Target, the ribosomal protein uL23 from an Anaerolineae bacterium: MNIYDVILRPITTEKVYRLRPEGKYAFEVAPKANKHEVKAAVEKAFEVNVVAVNMINIPPKRRRVGRRWIVSQPQRRKAIVKLAAGQSIRALETA

Starting binder, a 91-residue minibinder: HKYLHFYQYMKGFFERGGYSLELLYRKFSGYSYNEVRILKKWTLRDLRDLERYFRKGEVSKREFRRVRRDLKLMIKALERVEREYERRLSQ

Co-folded model of the target and the binder:
């Protein structure tokens, strides 16, 4: 899988910012990506060492349209990666 | 701008006067080729999201024009750095 297709976007919530002292970053990733593909993509893209990856599935959302349920948001997948001590992703640092 | 996930990291740069193409080019020239390509994809996604929220009436016209200008400058700078890497790799 192409590394640019694995890492879809960074996640920038306040909860994620609290993980930075632990060397952790969060990304939305391709729904079919496994933790090994995420590790490889982050390491290659940002030239860092990833020591742990936690995968989080976000279930699809449904909503009512008349008497039917439709999928309003497809399944998404997030990954929280932990970098080796002293490493960071410069593009995702705030001042 | 919380819905613009990558732009949030760049807001401080723009607030500190980093809104010229040359300054953005210098900033992004410090990143690797792989980083530049990923940042371009993320910036393009933010632009699409901005346009979507503007059509929903969730972003003022003033804010839309300002942020779109910033995102387009980022894309131009990233494309310039990307082209320079690709030229070097082809040699």
């Amino acid at each position: 899988m192409n590394i640019y297709d694995v890492i879809l976007r960074p996640i920038t919530t306040e909860k994620v910012y609290r993980l930075r002292p632990e060397g952790k970053y969060a990304f939305e990733v391709a729904p079919k990506a496994n933790k090994h593909e995420v590790k490889a993509a982050v390491e290659k893209a940002f030239e860092v060492n990833v020591v742990a990856v936690n995968m989080i599935n976000i279930p699809p959302k449904r909503r009512r349209v008349g008497r039917r349920w439709i999928v309003s948001q497809p399944q998404r997948r997030k990954a929280i990666v932990k970098l080796a001590a002293g490493q960071s992703i410069r593009a995702l640092e705030t001042a | 701008h919380k819905y613009l996930h990558f732009y949030q990291y760049m807001k401080g740069f723009f607030e500190r006067g980093g809104y010229s193409l040359e300054l953005l080019y210098r900033k992004f020239s410090g990143y690797s080729y792989n980083e530049v390509r990923i940042l371009k994809k993320w910036t393009l996604r933010d632009l699409r999201d901005l346009e979507r929220y503007f059509r929903k009436g969730e972003v003022s016209k003033r804010e839309f024009r300002r942020v779109r200008r910033d995102l387009k400058l980022m894309i131009k700078a990233l494309e310039r750095v990307e082209r320079e890497y690709e030229r070097r790799l082809s040699q």

uL23 is a protein of the large ribosomal subunit. The site on it combined a short helix near the start of the chain (I3, Y4, D5), the strand L8 to P10 with the loop after it (I11 to T13), part of a second helix (K44, A45, F46), and the chain's end from R90 to A95. Much of this surface was nonpolar, with charges at D5, R9 and R90.

The starting binder met it with three segments. In helix 1, H5 and Y9 lay near target T12. G30 and Y31, at the end of helix 2 and in the loop after it, reached R90 and A91. Helix 3 supplied the rest: N34, E35, R37, I38, L39, K41, W42 and R45.

Every structure and every binding effect below was calculated, not measured, and would need experiments to confirm it. Each design was made from the incumbent, the best binder so far, and compared with it.

### Design 1: Y9Q + E35A

Y9, in helix 1, packed against target T12, Y17, L92 and T94 and hydrogen-bonded to R20. E35, in helix 3, lay against target F46. The first substitution swapped an aromatic ring for a polar chain, and the second cut a charged side chain to a methyl group.

The pair was predicted to be harmless, ranking about level, and the incumbent stayed. Q9 lost Y17 and T94 but kept T12, L92 and the hydrogen bond to R20. A35 still touched F46, and its backbone now bonded to that of A45. The retained hydrogen bond at Q9 may have helped offset the lost packing.

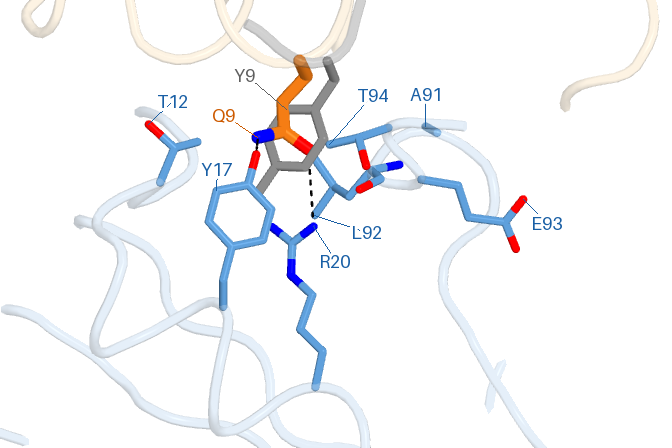
Close-up of Y9Q, with the old side chain gray, the new one orange and target residues including T12, Y17, R20 and L92 blue. Only one of the repeated predictions is pictured each time, with dashes for its possible hydrogen bonds; the text follows the consensus of the predictions, so the two can differ.

### Design 2: F6Y + I38F

F6, in helix 1, sat at the edge of the interface, only grazing target P10, A91 and L92. I38 was more central, in helix 3, packed on target Y4, A45 and F46. F6Y added a hydroxyl, and I38F put a ring in place of a branched chain.

Computed binding neither rose nor fell appreciably, so the incumbent was kept. Y6 sat much as F6 had. F38 gave up F46 but reached I3 and I7, while nearby K41 lost its salt bridge with target D5 and gained a hydrogen bond to the backbone of Y4. One nonpolar side chain had replaced another at 38, which probably explains the small net effect.

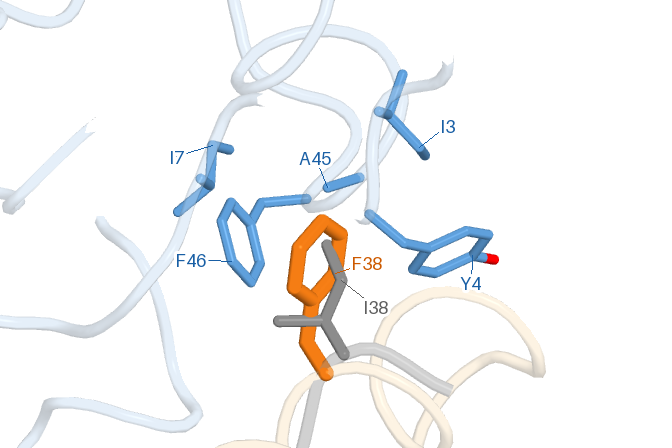
Close-up of I38F, with target residues I3, Y4, I7, A45 and F46.

### Design 3: Y3Q + Y9K + W42V

Y3, in the loop before helix 1, touched target R9 only lightly. Y9 had the contacts described above. W42, in helix 3, covered the most target surface, packing on I7, R9, P10, F27, F46 and L92. The substitutions gave a polar residue at 3, a positive charge at 9 and a much smaller nonpolar residue at 42.

This design was predicted to be strongly harmful, and the incumbent stood. The model could not place the binder reliably, so no new contacts can be described. V42 offered far less surface than tryptophan, and that may have contributed, but the three substitutions cannot be separated.

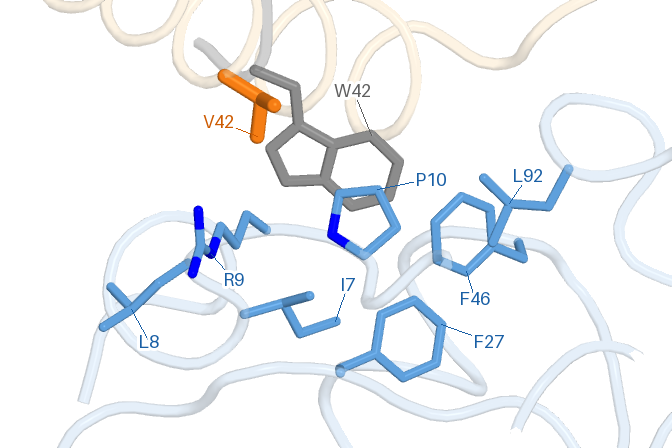
Close-up of W42V, the variant laid onto the earlier design's pose, with target residues including I7, R9, P10, F46 and L92.

### Design 4: E35M + R37S

Both positions were in helix 3. E35 packed on target F46 and R37 on target Y4. E35M replaced a charge with a long nonpolar chain, and R37S replaced a long charged chain with a small polar one.

The design came out behind in the prediction, by a plain margin, and was not carried forward. Locally little was lost: M35 stayed on F46 and gained a backbone-to-backbone bond with A45, and S37 still met Y4. The losses lay elsewhere, in H5's hydrogen bonds to T12 and W42's packing on L92. Those lost contacts may account for the drop, though the contacts do not show why these substitutions caused them.

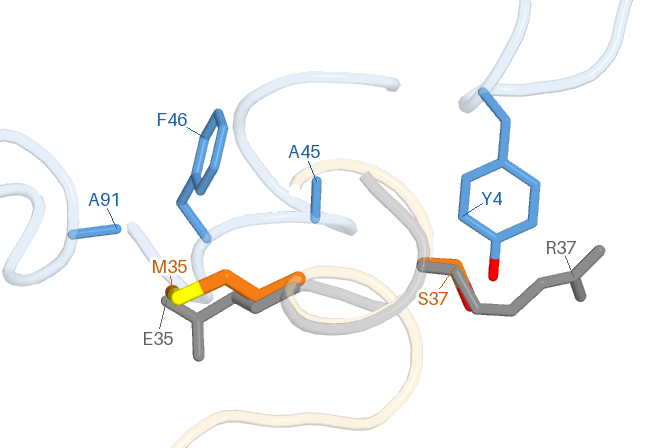
Close-up of E35M and R37S, with target residues Y4, A45, F46 and A91.

### Design 5: R37H + L39I

R37 packed on target Y4, and L39, also in helix 3, packed on target A91. Histidine is shorter than arginine, while isoleucine is the same size as leucine but branches nearer the backbone.

The two substitutions were predicted to be tolerated, with no clear change, and the incumbent remained. H37 kept its place on Y4. I39 only brushed A91, while F6 now packed on L92. Both positions kept the general character of their contacts, which is the likely reason for the level result.

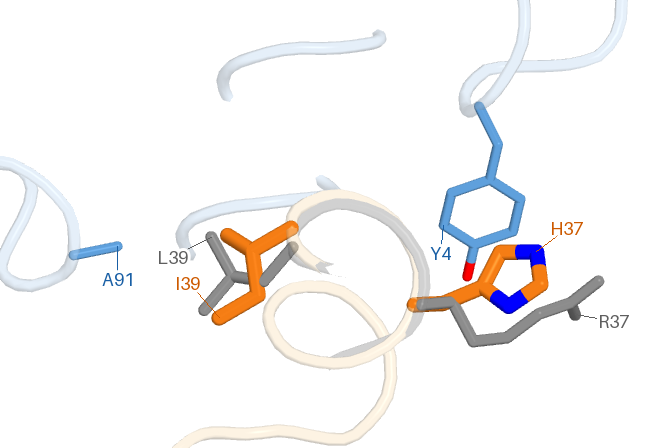
Close-up of R37H and L39I, with target residues Y4 and A91.

### Design 6: R16E + E35L + R37A

R16, towards the far end of helix 1, lightly touched target A95. E35 and R37 again faced F46 and Y4. R16E reversed a charge, E35L exchanged a charge for a nonpolar chain, and R37A removed most of a side chain.

The combination was predicted to destabilize the complex by a large margin, so the incumbent held. L35 packed on F46 and also reached A91, and A37 still touched Y4. However, H5 lost its hydrogen bond to R9, and N34 lost both its bond to the backbone of K44 and its packing on A45. Fewer polar contacts may be part of the cause, but no single substitution can be blamed.

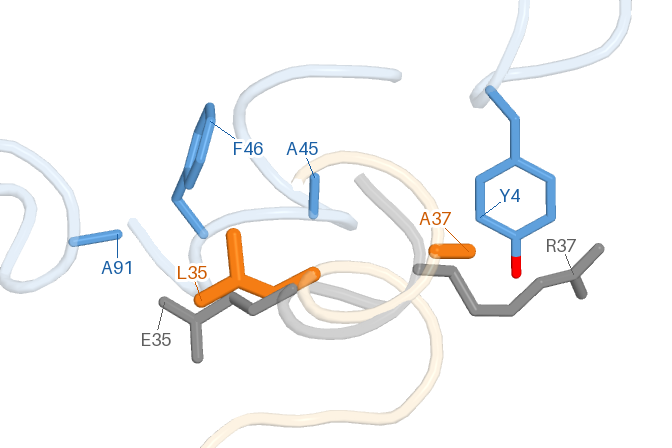
Close-up of E35L and R37A, with target residues Y4, A45, F46 and A91.

### Design 7: M10I + R26E

M10, in helix 1, and R26, in helix 2, had no lasting contact with the target. One substitution kept a nonpolar residue, and the other reversed a charge.

Computed binding stayed about where it was, as did the incumbent. Neither new residue gained a steady contact. Their distance from the interface probably explains the lack of effect.

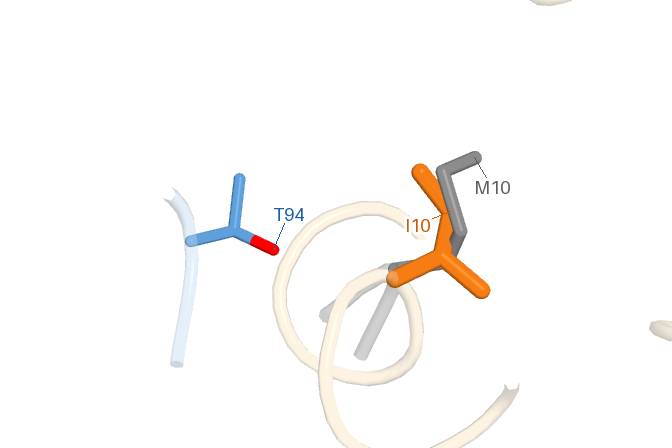
Close-up of M10I, with target residue T94.

### Design 8: H5F + K41E

H5, near the start of helix 1, packed on target R9, P10 and T12 and hydrogen-bonded to R9 and T12. K41, in helix 3, packed on Y4 and formed a salt bridge with D5. H5F removed the polar ring atoms, and K41E reversed the charge.

The pair was predicted to be neutral overall, and the incumbent was retained. F5 barely met T12, and E41 kept only Y4. N34 also let go of Y4. In return, R37 hydrogen-bonded to Y4, and R45 bonded to the backbones of Y4 and L8. These new polar contacts may have compensated for those lost.

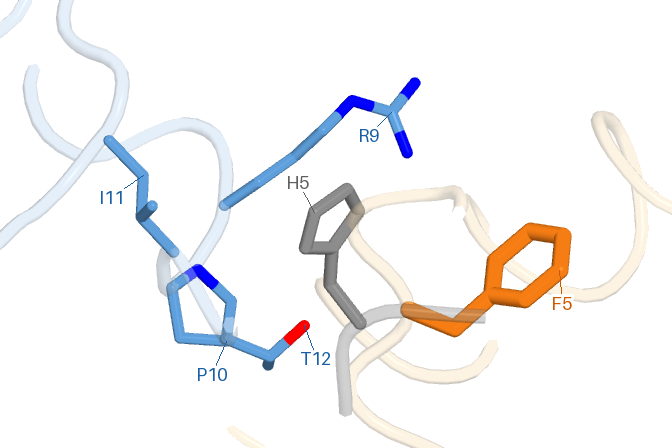
Close-up of H5F, with target residues R9, P10, I11 and T12.

### Design 9: H5P + G30S + I38L

H5 had the packing and hydrogen bonds just described. G30, at the end of helix 2, bonded through its backbone to target R90. I38 packed on Y4, A45 and F46. The substitutions brought in a compact, rigid proline, a small hydroxyl and a differently branched nonpolar chain.

Here the prediction was advantageous, by a plain margin, and this design became the incumbent. P5 gave up the hydrogen bonds of H5 but still packed on R9, P10 and T12, while Y3 now bonded to the backbone of T12. S30 kept the backbone bond to R90. L38 dropped A45 and gained I7. Preserved packing at 5 may have mattered, but the three substitutions were not tested apart.

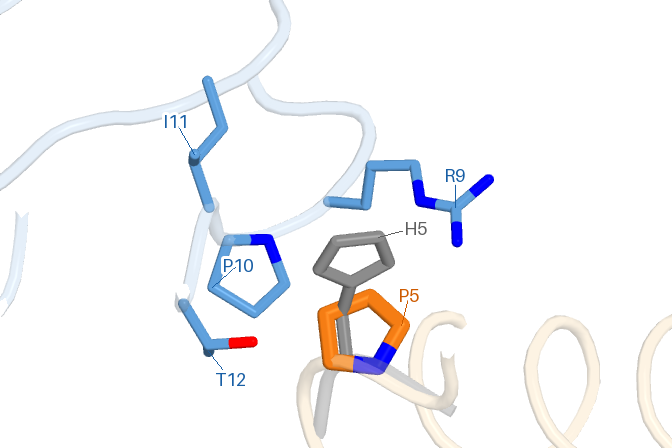
Close-up of H5P, with target residues R9, P10, I11 and T12.

### Design 10: Y9I + W42F

In the new incumbent, Y9 packed on target T12, R20 and L92 and hydrogen-bonded to R20. W42 packed on I7, R9, P10, F27 and F46 and bonded to the backbone of L8. Y9I traded an aromatic ring for an aliphatic chain, and W42F traded a large ring system for a smaller one.

The design came out ahead in the prediction, again plainly, and replaced the incumbent. I9 packed on T12, L92 and T94. F42 gave up F27 and F46 but settled on I7, L8, R9 and P10. K41 moved from Y4 to L8 and bonded to the backbone of I7, and D46 formed a salt bridge with R9. That new pairing of opposite charges may have helped, alongside nonpolar packing at 9 and 42.

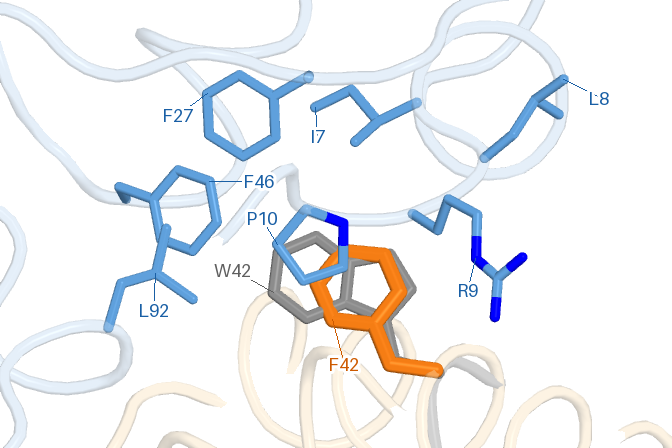
Close-up of W42F, with target residues including I7, L8, R9, P10 and F46.

### Design 11: L39Q + K41D + D49N

All three positions were in helix 3. L39 packed on target A91. K41 bonded to the backbones of Y4 and I7 and packed on L8. D49 formed a salt bridge with R9. The substitutions made 39 polar, reversed the charge at 41 and neutralized 49.

Computed binding went down sharply, and the incumbent stayed. The binder had no dependable modelled position, so its contacts are unknown. Neutral N49 could not form a salt bridge with R9, which is one plausible contributor among three.

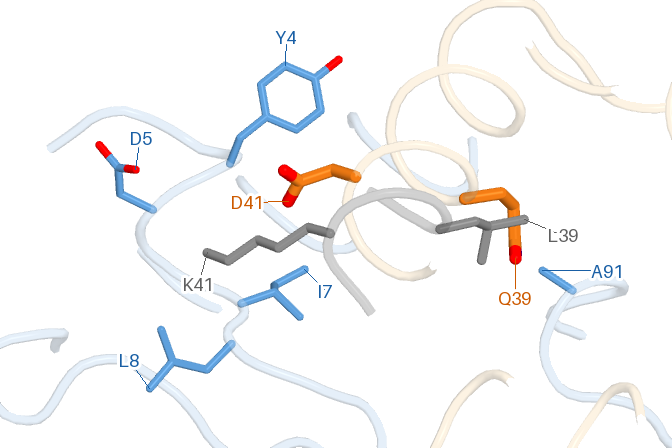
Close-up of L39Q and K41D, with target residues Y4, D5, I7, L8 and A91.

### Design 12: L44Q + S90A

L44, in helix 3, and S90, near the end of helix 4, had no steady contact with the target. L44Q made a nonpolar position polar, and S90A removed a hydroxyl.

The result was predicted to be a near tie, leaving the incumbent in place. Neither new residue met the target. K41 swapped its contacts with I7 and L8 for packing on Y4, which L38 also touched. Both substitutions lay off the interface, consistent with their small effect.

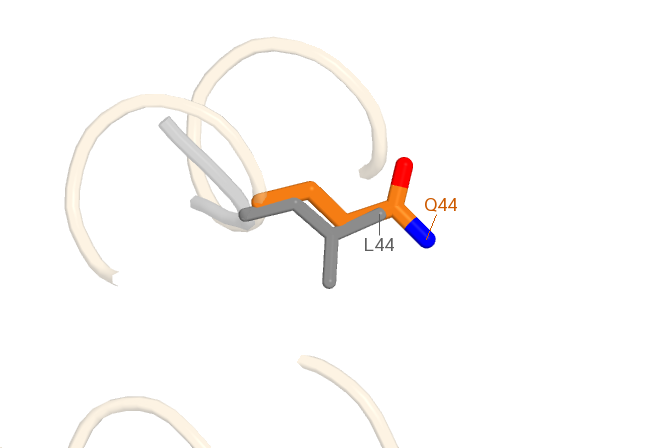
Close-up of L44Q, where no target residue is close enough to be drawn.

### Design 13: F42V + R45T

F42 packed on target I7, L8, R9 and P10. R45, one turn further along helix 3, placed its positive charge near that of R9. F42V removed the ring, and R45T removed the charge.

The pair was predicted to be severely damaging, and the incumbent held. V42 kept only P10, and T45 barely touched R9. L39 lost A91, and K41 lost I7 and L8, despite new contacts from S32, N34 and E35 to the K44–A45 stretch. Valine's smaller nonpolar surface is the likelier cause, since R45T relieved a repulsion, though the two were not separated.

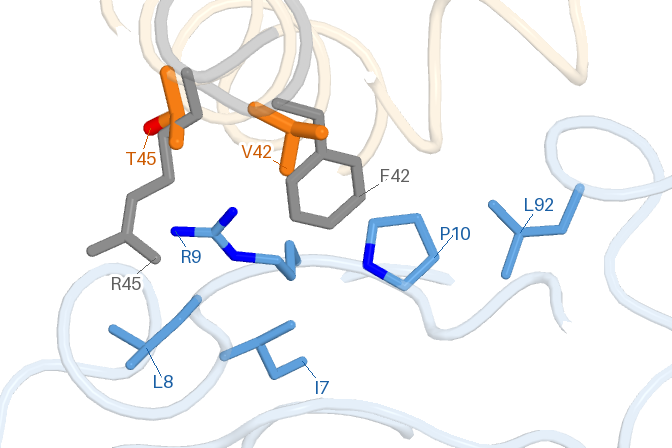
Close-up of F42V and R45T, with target residues I7, L8, R9, P10 and L92.

### Design 14: E35P + R37L

E35 still packed on target F46 and R37 on target Y4. E35P put a proline within helix 3, and R37L replaced a charged chain with a nonpolar one.

The design was predicted to be harmful, to a plain degree, and the incumbent was kept. P35 touched A45 as well as F46, and L37 stayed on Y4. I9 gained P10, S32 bonded to E47, and N34 moved from I3 to Y4. Contacts alone would not suggest a loss. Proline fits poorly inside a helix, which may be the hidden cost.

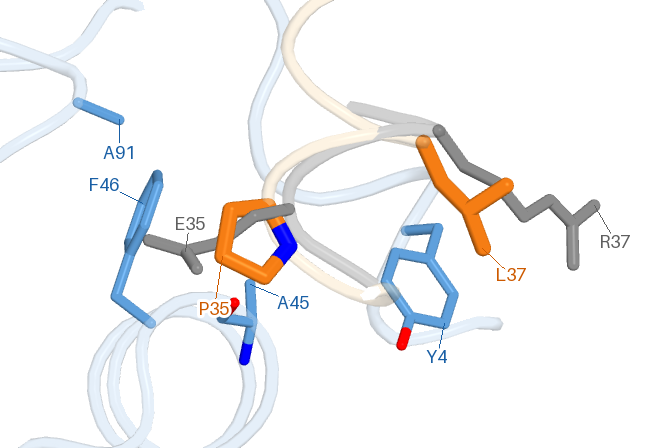
Close-up of E35P and R37L, with target residues Y4, A45, F46 and A91.

### Design 15: R16K + R37F + F42Q

R16 lightly touched target T94 and A95, R37 packed on Y4, and F42 packed on I7, L8, R9 and P10. R16K preserved the charge, R37F brought in a ring, and F42Q replaced a ring with a polar chain.

The prediction was strongly unfavorable, and the incumbent was unchanged. No reliable pose emerged, so the new contacts cannot be read. Polar Q42 was probably a poor match for the nonpolar I7, L8 and P10, although the other two substitutions may have contributed.

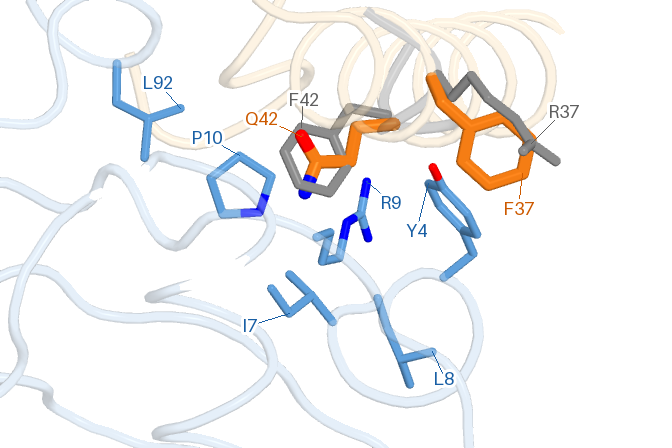
Close-up of R37F and F42Q, the variant laid onto the earlier design's pose, with target residues including Y4, I7, L8, R9 and P10.

### Design 16: P5L + S32H + L38Y

P5 packed on target R9, P10 and T12. S32, in the loop before helix 3, grazed A45 and E47. L38 packed on I7 and F46. The substitutions introduced a more flexible nonpolar chain at 5 and larger rings with polar atoms at 32 and 38.

The trio was predicted to destabilize the complex markedly, so the incumbent remained. L5 kept only R9, plus a backbone bond to T12. H32 packed on and bonded to E47, and Y38 reached I3, Y4, I7 and A45. Against these gains, N34 lost I3 and its bond to Y4, and D46 lost its salt bridge with R9. The lost charge pairing may have weighed in, but the contacts do not fully explain so large a drop.

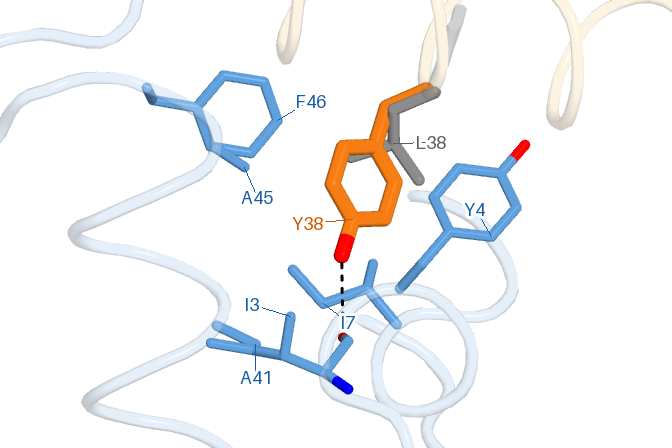
Close-up of L38Y, with target residues including I3, Y4, I7, A45 and F46.

### Design 17: Q8R + Y31E

Q8, in helix 1, hydrogen-bonded to target T12. Y31, in the loop after helix 2, packed on R90 and A91. Q8R added a positive charge, and Y31E replaced a ring with a negative one.

Computed binding fell heavily, and the incumbent stayed. R8 still bonded to T12, now at its backbone. E31 barely touched A91 and no longer packed on R90, and the side chain of S30 lost its bond to R90. Losing the broad aromatic surface of Y31 is a likely contributor, though Q8R cannot be excluded.

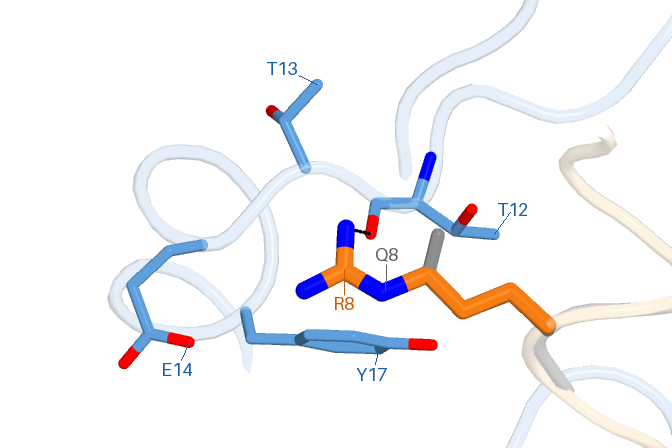
Close-up of Q8R, with target residues T12, T13, E14 and Y17.

### Design 18: E35M + L39P + F42W

E35 packed on target F46, L39 on A91, and F42 on I7, L8, R9 and P10. E35M gave a nonpolar chain, L39P put a proline within helix 3, and F42W enlarged the ring.

This combination was predicted to be highly damaging and was not carried forward. M35 packed on F46 and A91, and W42 took up R9, P10, F27, F46 and L92 but left I7 and L8. P39 lost the target altogether, and S30 lost both bonds to R90. A proline within the helix is a plausible cause, but the effects remain entangled.

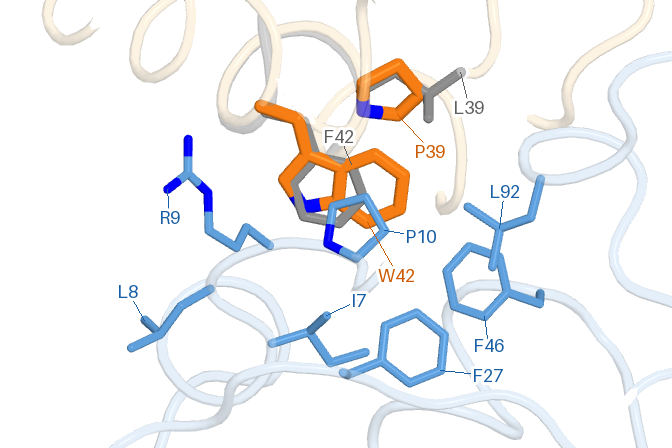
Close-up of L39P and F42W, with target residues including I7, L8, R9, P10, F46 and L92.

### Final design

The overall best was Design 10, which carried H5P, Y9I, G30S, I38L and W42F. It was predicted to bind far better than the starting binder.

Final binder: HKYLPFYQIMKGFFERGGYSLELLYRKFSSYSYNEVRLLKKFTLRDLRDLERYFRKGEVSKREFRRVRRDLKLMIKALERVEREYERRLSQ

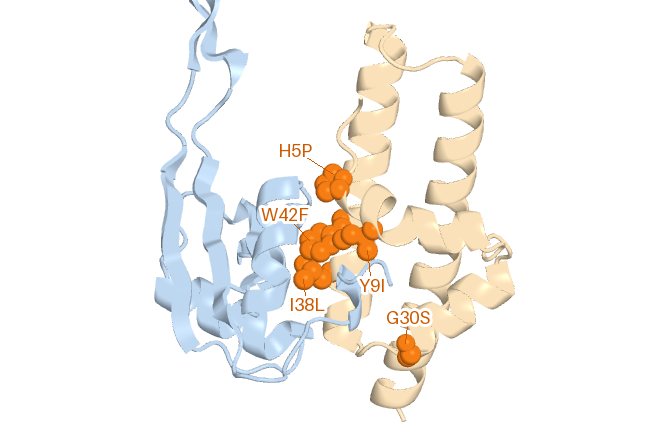
The whole final complex, with the target pale blue, the binder pale orange and the side chains that differ from the start shown as orange spheres.

### What this target wants from a binder

The predictions favored a nonpolar core with polar contacts around it. Position 42 faced I7, L8, R9 and P10 and appeared to need an aromatic ring: phenylalanine was in the best design, while the designs with valine or glutamine there fell far behind. Tryptophan worked in the starting binder, but its return came with other substitutions and settles little. Position 9, near T12 and L92, suited isoleucine. Glutamine there was tolerated, and lysine appeared only in a failing combination.

Position 5 suited compact proline against R9, P10 and T12, and position 38 suited leucine against I7 and F46. Leucine or isoleucine served at 39, beside A91, while glutamine and proline there appeared only in designs that lost heavily. Y31 was worth keeping against R90 and A91.

Around this core, N34 bonded to Y4 and K44, S30 to R90, and Q8 to T12, while D46 and D49 offered negative charges to R9. At 35 and 37, no replacement improved the prediction, so E35 and R37 are sensible defaults. The designs to be wary of put a small or polar residue at 42, or proline within helix 3. Most substitutions were tested together, so these preferences are leads for separate tests, not settled rules.